# Reshaping a minibinder for a Salinigranum protein phosphatase

The starting design is a 64-residue, three-helix minibinder that sits mainly against the surface loops of its target, a protein phosphatase from Salinigranum.

Target: MQRLEGERRERTTVDHVTDSLLVGDADDASDHAALRAEGVTAVLSLTHDSPARPATGYAVLDRPLIDGPRHDAADFATAVDDLRSLLAEGERVLVHCSAGASRSVAVAAAALALVDGVESATALERVSTTRGVSGPHPALADRVRQYVASERVSG

Starting design: MTKEDKKAIYFFNDQVGSEIGVENMTKEEIKEAYLELVEYPEVTEKQKEFYKYFYEKVIKIKDR

Computed backbone of the complex, before any changes:
């Protein structure tokens, strides 16, 4: 007997930080149909193994970032710079890491702080609360503060 | 190797290893990377439990 799933209440587990900025985990990034249904036009992947690329529909940018104190500051900055550029171009972006709890939260918070003109601590709290996590690893929280401060000085 | 084993390796490898990967690290290197994560100032107990869970799974896999 073949059973079709009649009604699925299950949705992608992505969270909307803004209308255009979504955060998720690696499983979310691999669910291409769900991402298209969300209107995602670009994926910023922070994992070291990229999700499978879709046949059509959206771009995938690979910006691997290590969690915790071993991260490279330039890798962090590149990921946030690219996210900010995509958002400025009108893309609807998923930023993701493995669990969606640390790296993607930090990168999204850094972009949000500059896009919305809020303090880095406020952006971290908003993204963390939206995602339902306590926050990124403190080394990445420190990196967010440093990145935002640097961008505001250099203009 | 079980699905859970592969997920633990993938997740921990992604957090501490770069392109080298946990499978190419000694147990001592894995422990050092783990301690840097959890001994960082202001790491919460919830975060320590999260990192510890995957660390212990990876060490058990390396023991096989």

On binder helix 1, Y10, F11, D14 and Q15 meet the target around D49, D67, S98 and R103. On helix 2, E36 pairs with target R70. Binder L37, the loop that follows it and helix 3 gather around target G135 to A139. All structures and binding effects described here are computed, not measured.

## Trial 1: D14L

Does D14L leave the binder's affinity intact?

Prediction: Yes, affinity is about the same. On helix 1, D14 forms a salt bridge with target R103 and hydrogen bonds with target H48 and S98. Leucine gives these up, and binder Y10 leaves target D49. However, L14 packs against target R103 and gains a backbone hydrogen bond to target D67, which may compensate. The design keeps D14.

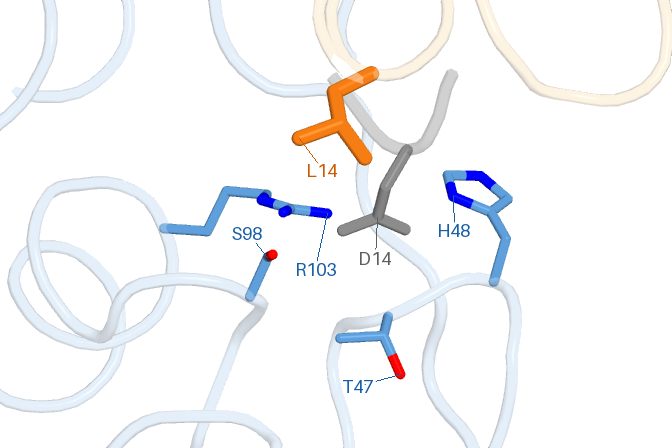
D14L, with the old side chain in gray, the new one in orange, and target T47, H48, S98 and R103 in blue. The close-ups each come from a single predicted structure, whose polar contacts are dashed; a bond that most other predictions lack is treated as absent in the text.

## Trial 2: Q15N

Would switching to Q15N improve the binder?

Prediction: No, it is a lateral change. Q15, on helix 1, rests against target D67, and their backbones share a hydrogen bond. The shorter asparagine keeps the packing but loses the bond, at no evident cost. It is not adopted.

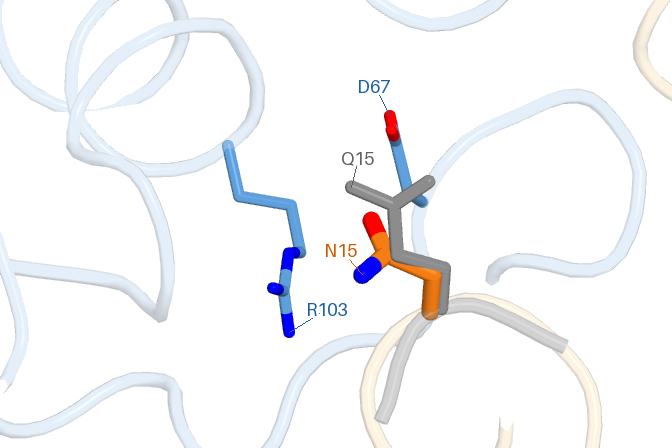
Q15N beside target D67 and R103.

## Trial 3: Q15M and E42A

How do Q15M and E42A together alter the interaction with the target?

Prediction: The interaction is enhanced. M15 keeps the packing and backbone bond to target D67, and A42, in the loop, lies against target P138 as glutamate does. Elsewhere, binder K7 gains a salt bridge to target D27, while Y10 and D14 settle against target S98. Helix 1 may be better seated, though neither substitution can be credited alone. Both are carried forward.

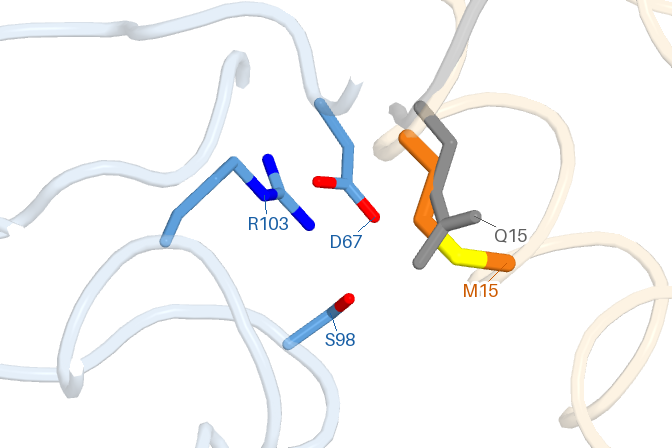
Q15M with target D67, S98 and R103.

## Trial 4: E4D

Does E4D weaken or strengthen the binder's grip?

Prediction: Neither, the grip is essentially unchanged. This helix 1 position makes no lasting contact with the target as either glutamate or aspartate, and the charge is conserved. E4 stays.

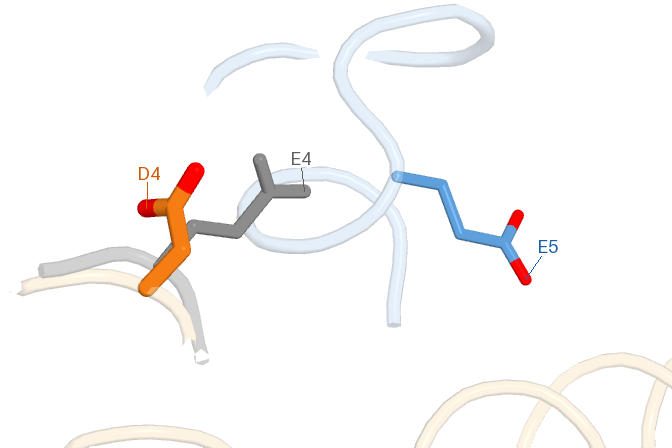
E4D near target E5.

## Trial 5: F11I

Does the F11I variant bind less well than the best design so far?

Prediction: No, it binds better. Both side chains pack from helix 1 against target S98 and A99, so the contacts alone do not explain the gain. A compact, branched hydrophobic group may fit this loop more comfortably than an aromatic ring. F11I is carried forward.

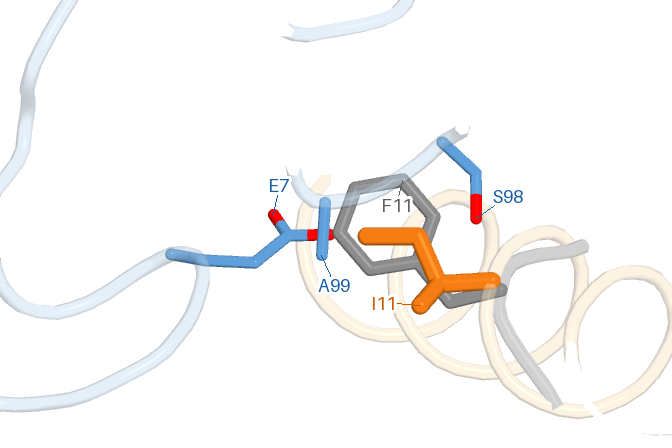
F11I with target E7, S98 and A99.

## Trial 6: D14W

In what direction, if any, does D14W move binding?

Prediction: Sharply downward. D14 ties helix 1 to target H48, S98 and R103 through hydrogen bonds and a salt bridge. With tryptophan, the binder cannot be placed reliably, so its contacts are unknown. Since leucine is tolerated in the starting design, excess bulk is a likelier cause than the lost charge. D14 stays.

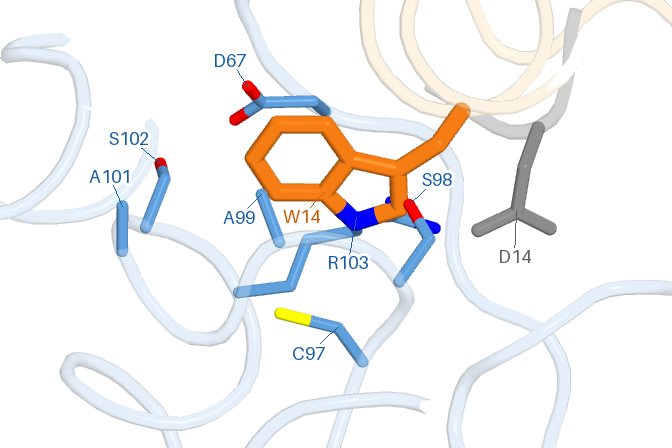
D14W laid onto the earlier design's pose, among target residues including D67, S98, S102 and R103.

## Trial 7: Y10N and F54Y

Do Y10N and F54Y leave affinity intact?

Prediction: No, affinity drops steeply. Y10, on helix 1, lies across target A26, D49 and S98 and hydrogen-bonds to D49. Asparagine only grazes D49, the binder shifts, and its D14 loses packing with target T47. Position 54, on helix 3, makes no consistent contact either way. The missing ring at 10 is the likelier cause, though it is not tested alone. Both are dropped.

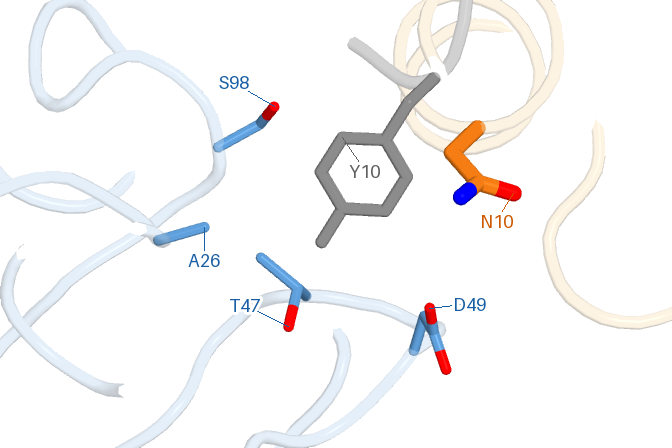
Y10N with target A26, T47, D49 and S98.

## Trial 8: Y10H and L37F

Would Y10H with L37F improve on the best design so far?

Prediction: No, it is a major setback. The smaller histidine hardly reaches target D49 and S98. On helix 2, F37 keeps leucine's backbone bond to target H137 and adds packing against target D67 and G68. Meanwhile, binder K7 and I11 lose target D27 and S98, respectively. The added contacts apparently cannot offset a loosened helix 1, which either substitution could cause. Neither is kept.

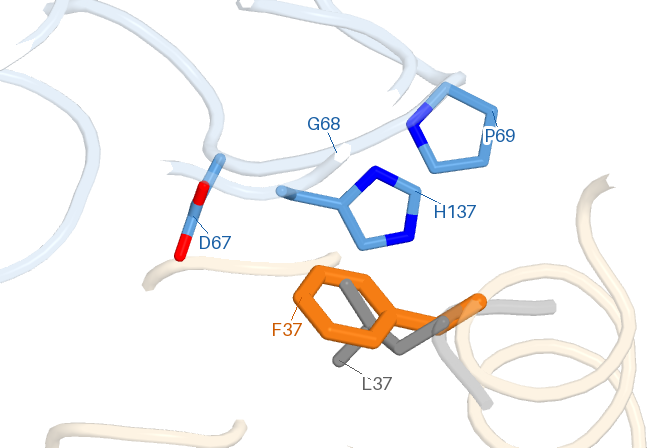
L37F with target D67, G68, P69 and H137.

## Trial 9: P41V

How does P41V alter the interaction?

Prediction: It is greatly diminished. This loop proline only brushes target P138. With valine, which brushes target D67 instead, the binder moves, its Y40 loses a hydrogen bond to target D142, and its Y53 leaves target R8. Proline restricts the backbone, so it may matter by holding the loop in shape. P41 stays.

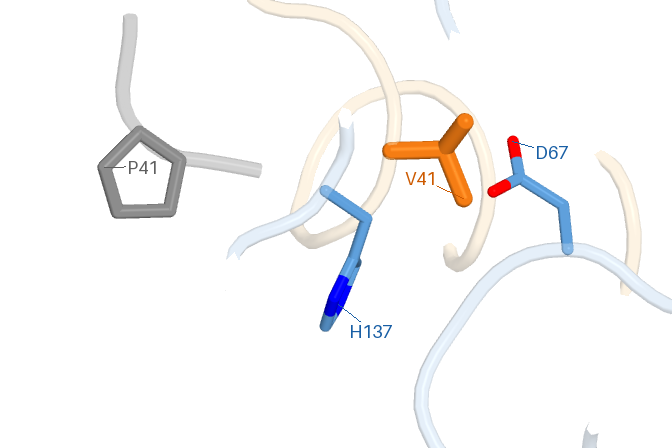
P41V near target D67 and H137, with the old binder laid onto the new pose.

## Trial 10: V16E and Y51K

Do V16E and Y51K weaken or strengthen the grip?

Prediction: They weaken it severely. On helix 1, V16E trades a faint contact with target I66 for a salt bridge to target R70. On helix 3, Y51 packs against target D67 and H137 and hydrogen-bonds to D67, whereas lysine finds no stable partner. The binder shifts, and its F50 leaves target A101. Losing the tyrosine plausibly outweighs the new bridge, although V16E may also contribute. Both are dropped.

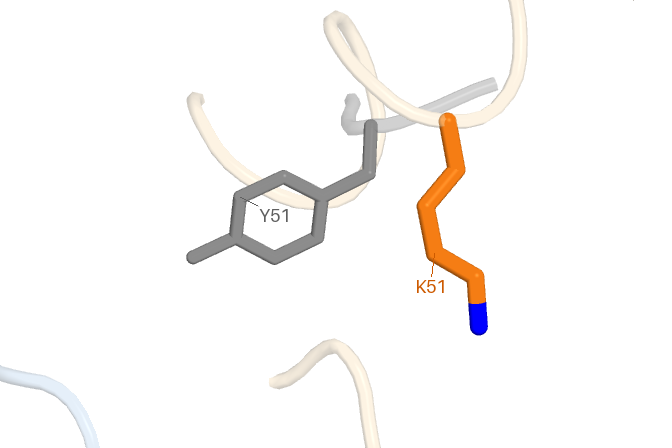
Y51K, with the old binder laid onto the new pose and no target residue close enough to draw.

## Trial 11: Y53K

Does the Y53K variant bind less well than the best design so far?

Prediction: No, about as well. Y53, on helix 3, leans against target R8, while lysine makes no persistent contact. Binder Y40 also loses its bond to target D142, suggesting that neither contact is essential. Y53 stays.

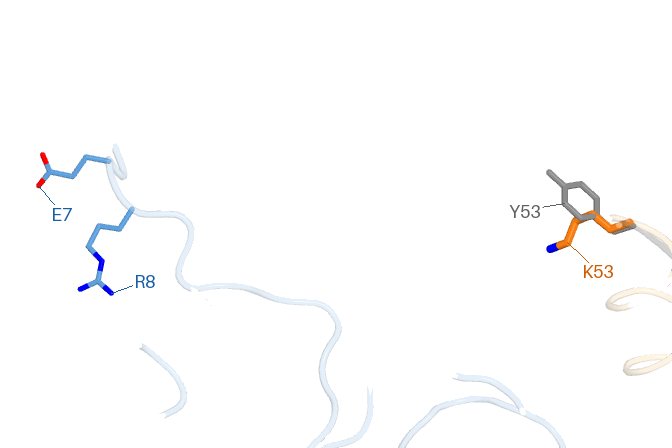
Y53K beside target E7 and R8.

## Trial 12: E36R

Which way, if any, does E36R move binding?

Prediction: It stays about level. On helix 2, the salt bridge to target R70 gives way to an arginine packed against R70, despite their like charges. Packing may offset the repulsion, or the original bridge may contribute little. E36 stays.

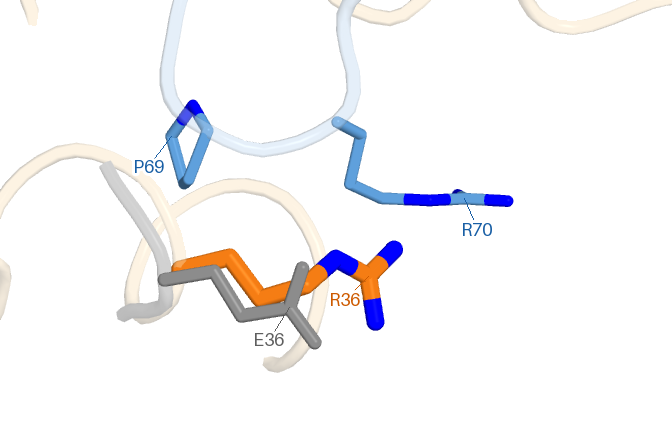
E36R beside target P69 and R70.

## Trial 13: F50Y

Does F50Y preserve affinity?

Prediction: Yes, affinity is essentially intact. F50, on helix 3, covers target A99 and A101. Tyrosine keeps only the A101 contact, and its hydroxyl gains no hydrogen bond to the target. It is not adopted.

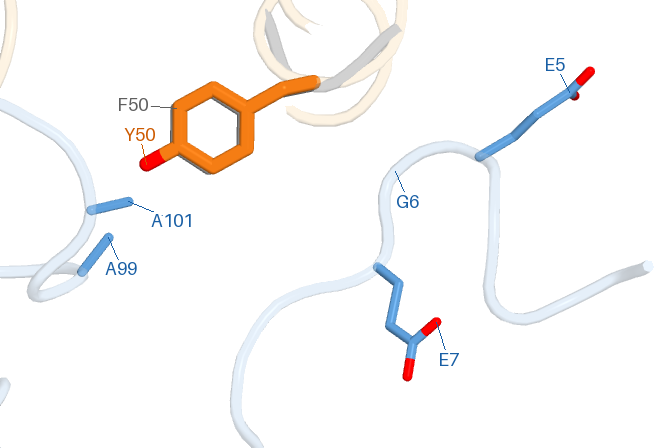
F50Y with target E5, G6, E7, A99 and A101.

## Trial 14: F50M and F54L

Would adopting F50M and F54L improve the binder?

Prediction: No, it is a sideways step. Methionine loses the ring's packing and only skims target A101, while position 54 still has no regular target partner. Binder T44 gains a hydrogen bond to target S134, and Y53 leaves target R8. Neither helix 3 ring appears essential, but the design stays as it is.

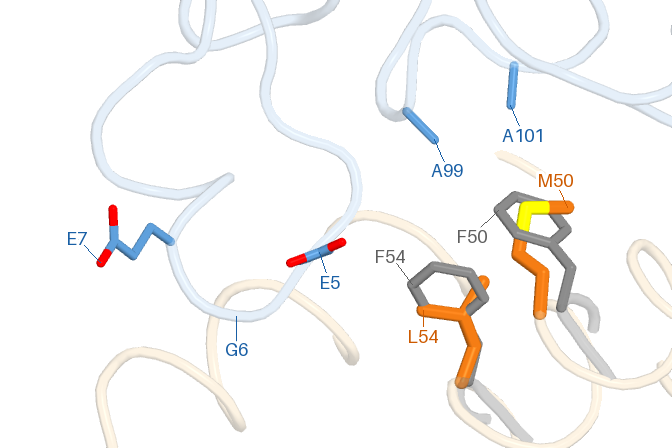
F50M and F54L with target E5, G6, E7, A99 and A101.

## Trial 15: I11N and Y51N

What do I11N and Y51N do to the interaction?

Prediction: They diminish it greatly. N11 scarcely meets target S98 and A99, where isoleucine packs, and N51 loses tyrosine's contacts with target D67 and H137. The binder shifts, and its Y10 loses the hydrogen bond to target D49. Small polar side chains seem poor replacements for these packing groups, though the two effects cannot be separated. Both are dropped.

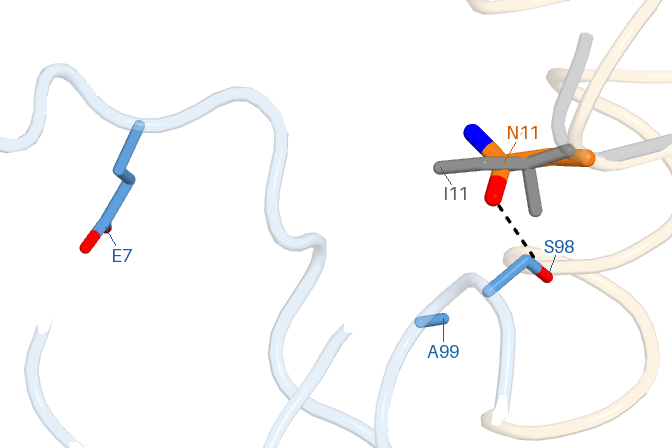
I11N with target E7, S98 and A99.

## Trial 16: L37T

Does L37T loosen or tighten the grip?

Prediction: It loosens it. The backbone bond from helix 2 to target H137 survives, but the binder shifts. Its K7 loses target D27, and its Y10 and I11 lose target S98. The smaller, more polar threonine may support the binder's helices less well, with effects that reach helix 1. L37 stays.

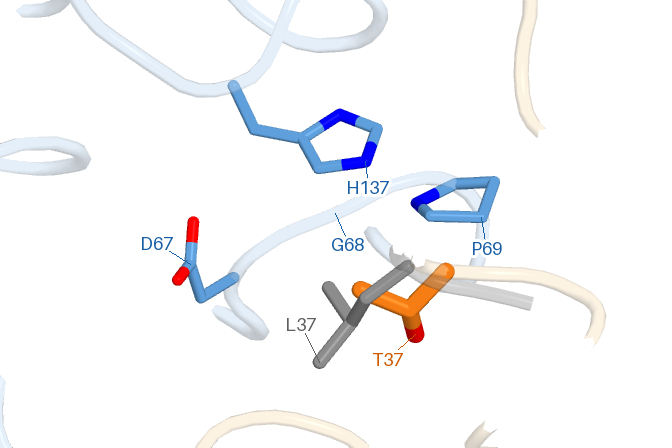
L37T with target D67, G68, P69 and H137.

## Trial 17: L37I and V43I

Does the variant with L37I and V43I bind less well than the best design so far?

Prediction: No, about as well. I37 retains the backbone bond to target H137. In the loop, I43 keeps valine's packing with target P138 but not H137, and A42 leaves P138. Isoleucine branches as threonine does, so branching alone probably does not explain the L37T result. Neither substitution is adopted.

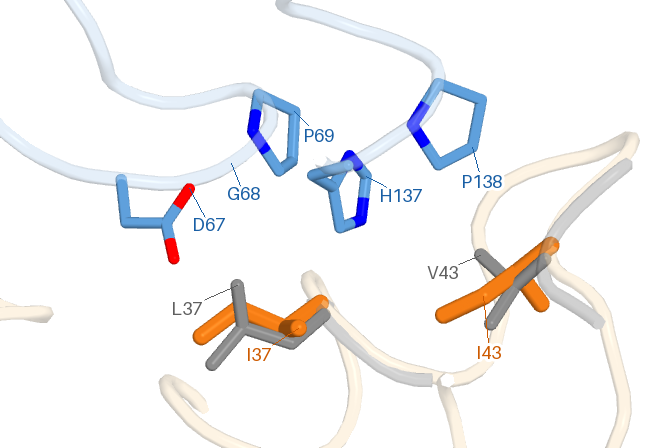
L37I and V43I with target D67, G68, P69, H137 and P138.

## Trial 18: K7R

In what direction, if any, does K7R move binding?

Prediction: It stays put. K7, on helix 1, forms a salt bridge with target D27. Arginine's broader charged group reaches target D25 too, but the extra bridge brings no clear benefit, perhaps because water competes for these charges. K7 stays.

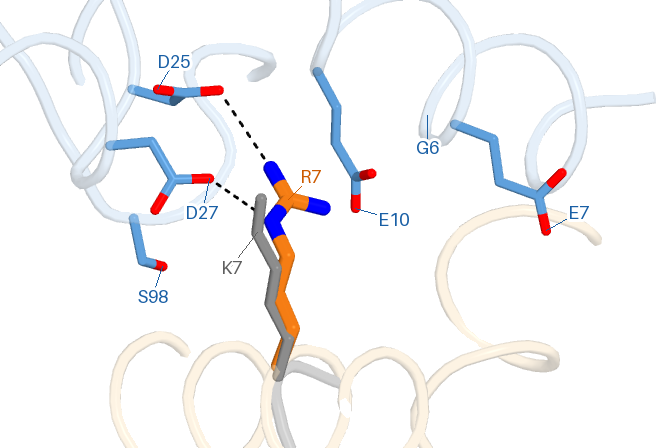
K7R among target residues including D25, D27 and S98.

## Trial 19: M15I and A33E

Do M15I and A33E leave affinity intact?

Prediction: Yes, it is about the same. I15 keeps methionine's packing and backbone bond with target D67. On helix 2, A33E turns a marginal contact with target R70 into a salt bridge, while binder Y40 loses its bond to target D142. Again an added charge pair yields no net gain, and neither substitution is adopted.

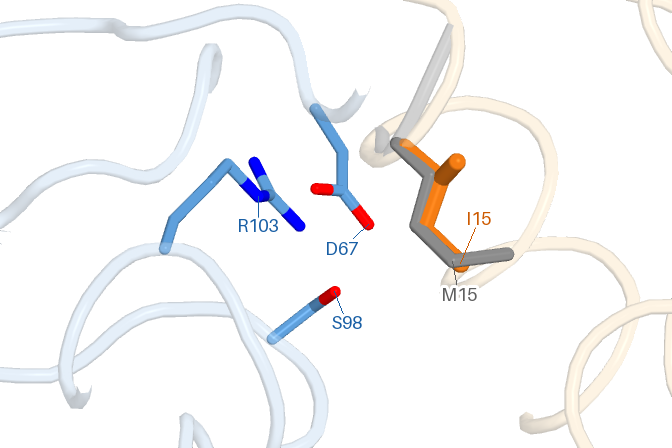
M15I with target D67, S98 and R103.

## The best design

The best design overall carries F11I, Q15M and E42A. It is predicted to bind far better than the starting design, and its interface is modelled with confidence.

Final design: MTKEDKKAIYIFNDMVGSEIGVENMTKEEIKEAYLELVEYPAVTEKQKEFYKYFYEKVIKIKDR

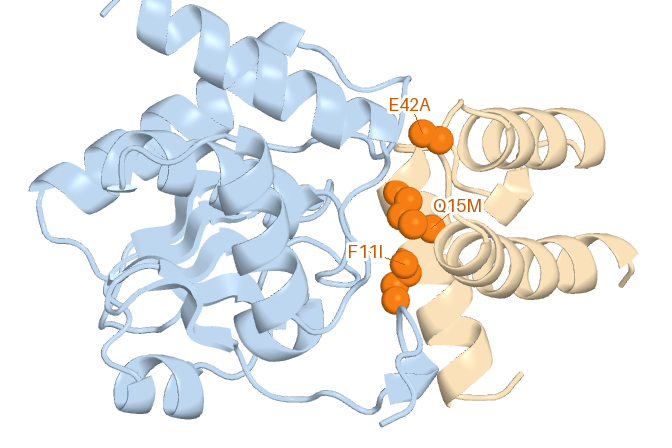
The final complex, with the target in pale blue, the binder in pale orange, and the side chains changed by F11I, Q15M and E42A as orange spheres.

## What this target wants from a binder

The predictions favor a helix 1 seated closely against target D49, S98, A99 and R103. That means isoleucine over phenylalanine at binder position 11 and, judging from paired substitutions, tyrosine at 10. Aspartate at 14 supplies a polar network, although leucine is tolerated in the starting design. Methionine at 15 is favored together with alanine at 42.

Around target D67, H137 and P138, they favor leucine or isoleucine at binder position 37, proline at 41 and, again from paired substitutions, tyrosine at 51. Binder Y40 and Q47 also contact this region but are untested. Positions 4, 7, 36, 50 and 53 tolerate the replacements tried.

The predictions argue against tryptophan at 14, threonine at 37, valine at 41, and smaller or charged replacements for the tyrosines at 10 and 51. Extra salt bridges bring no computed gain, so close packing and loop shape appear to deserve priority.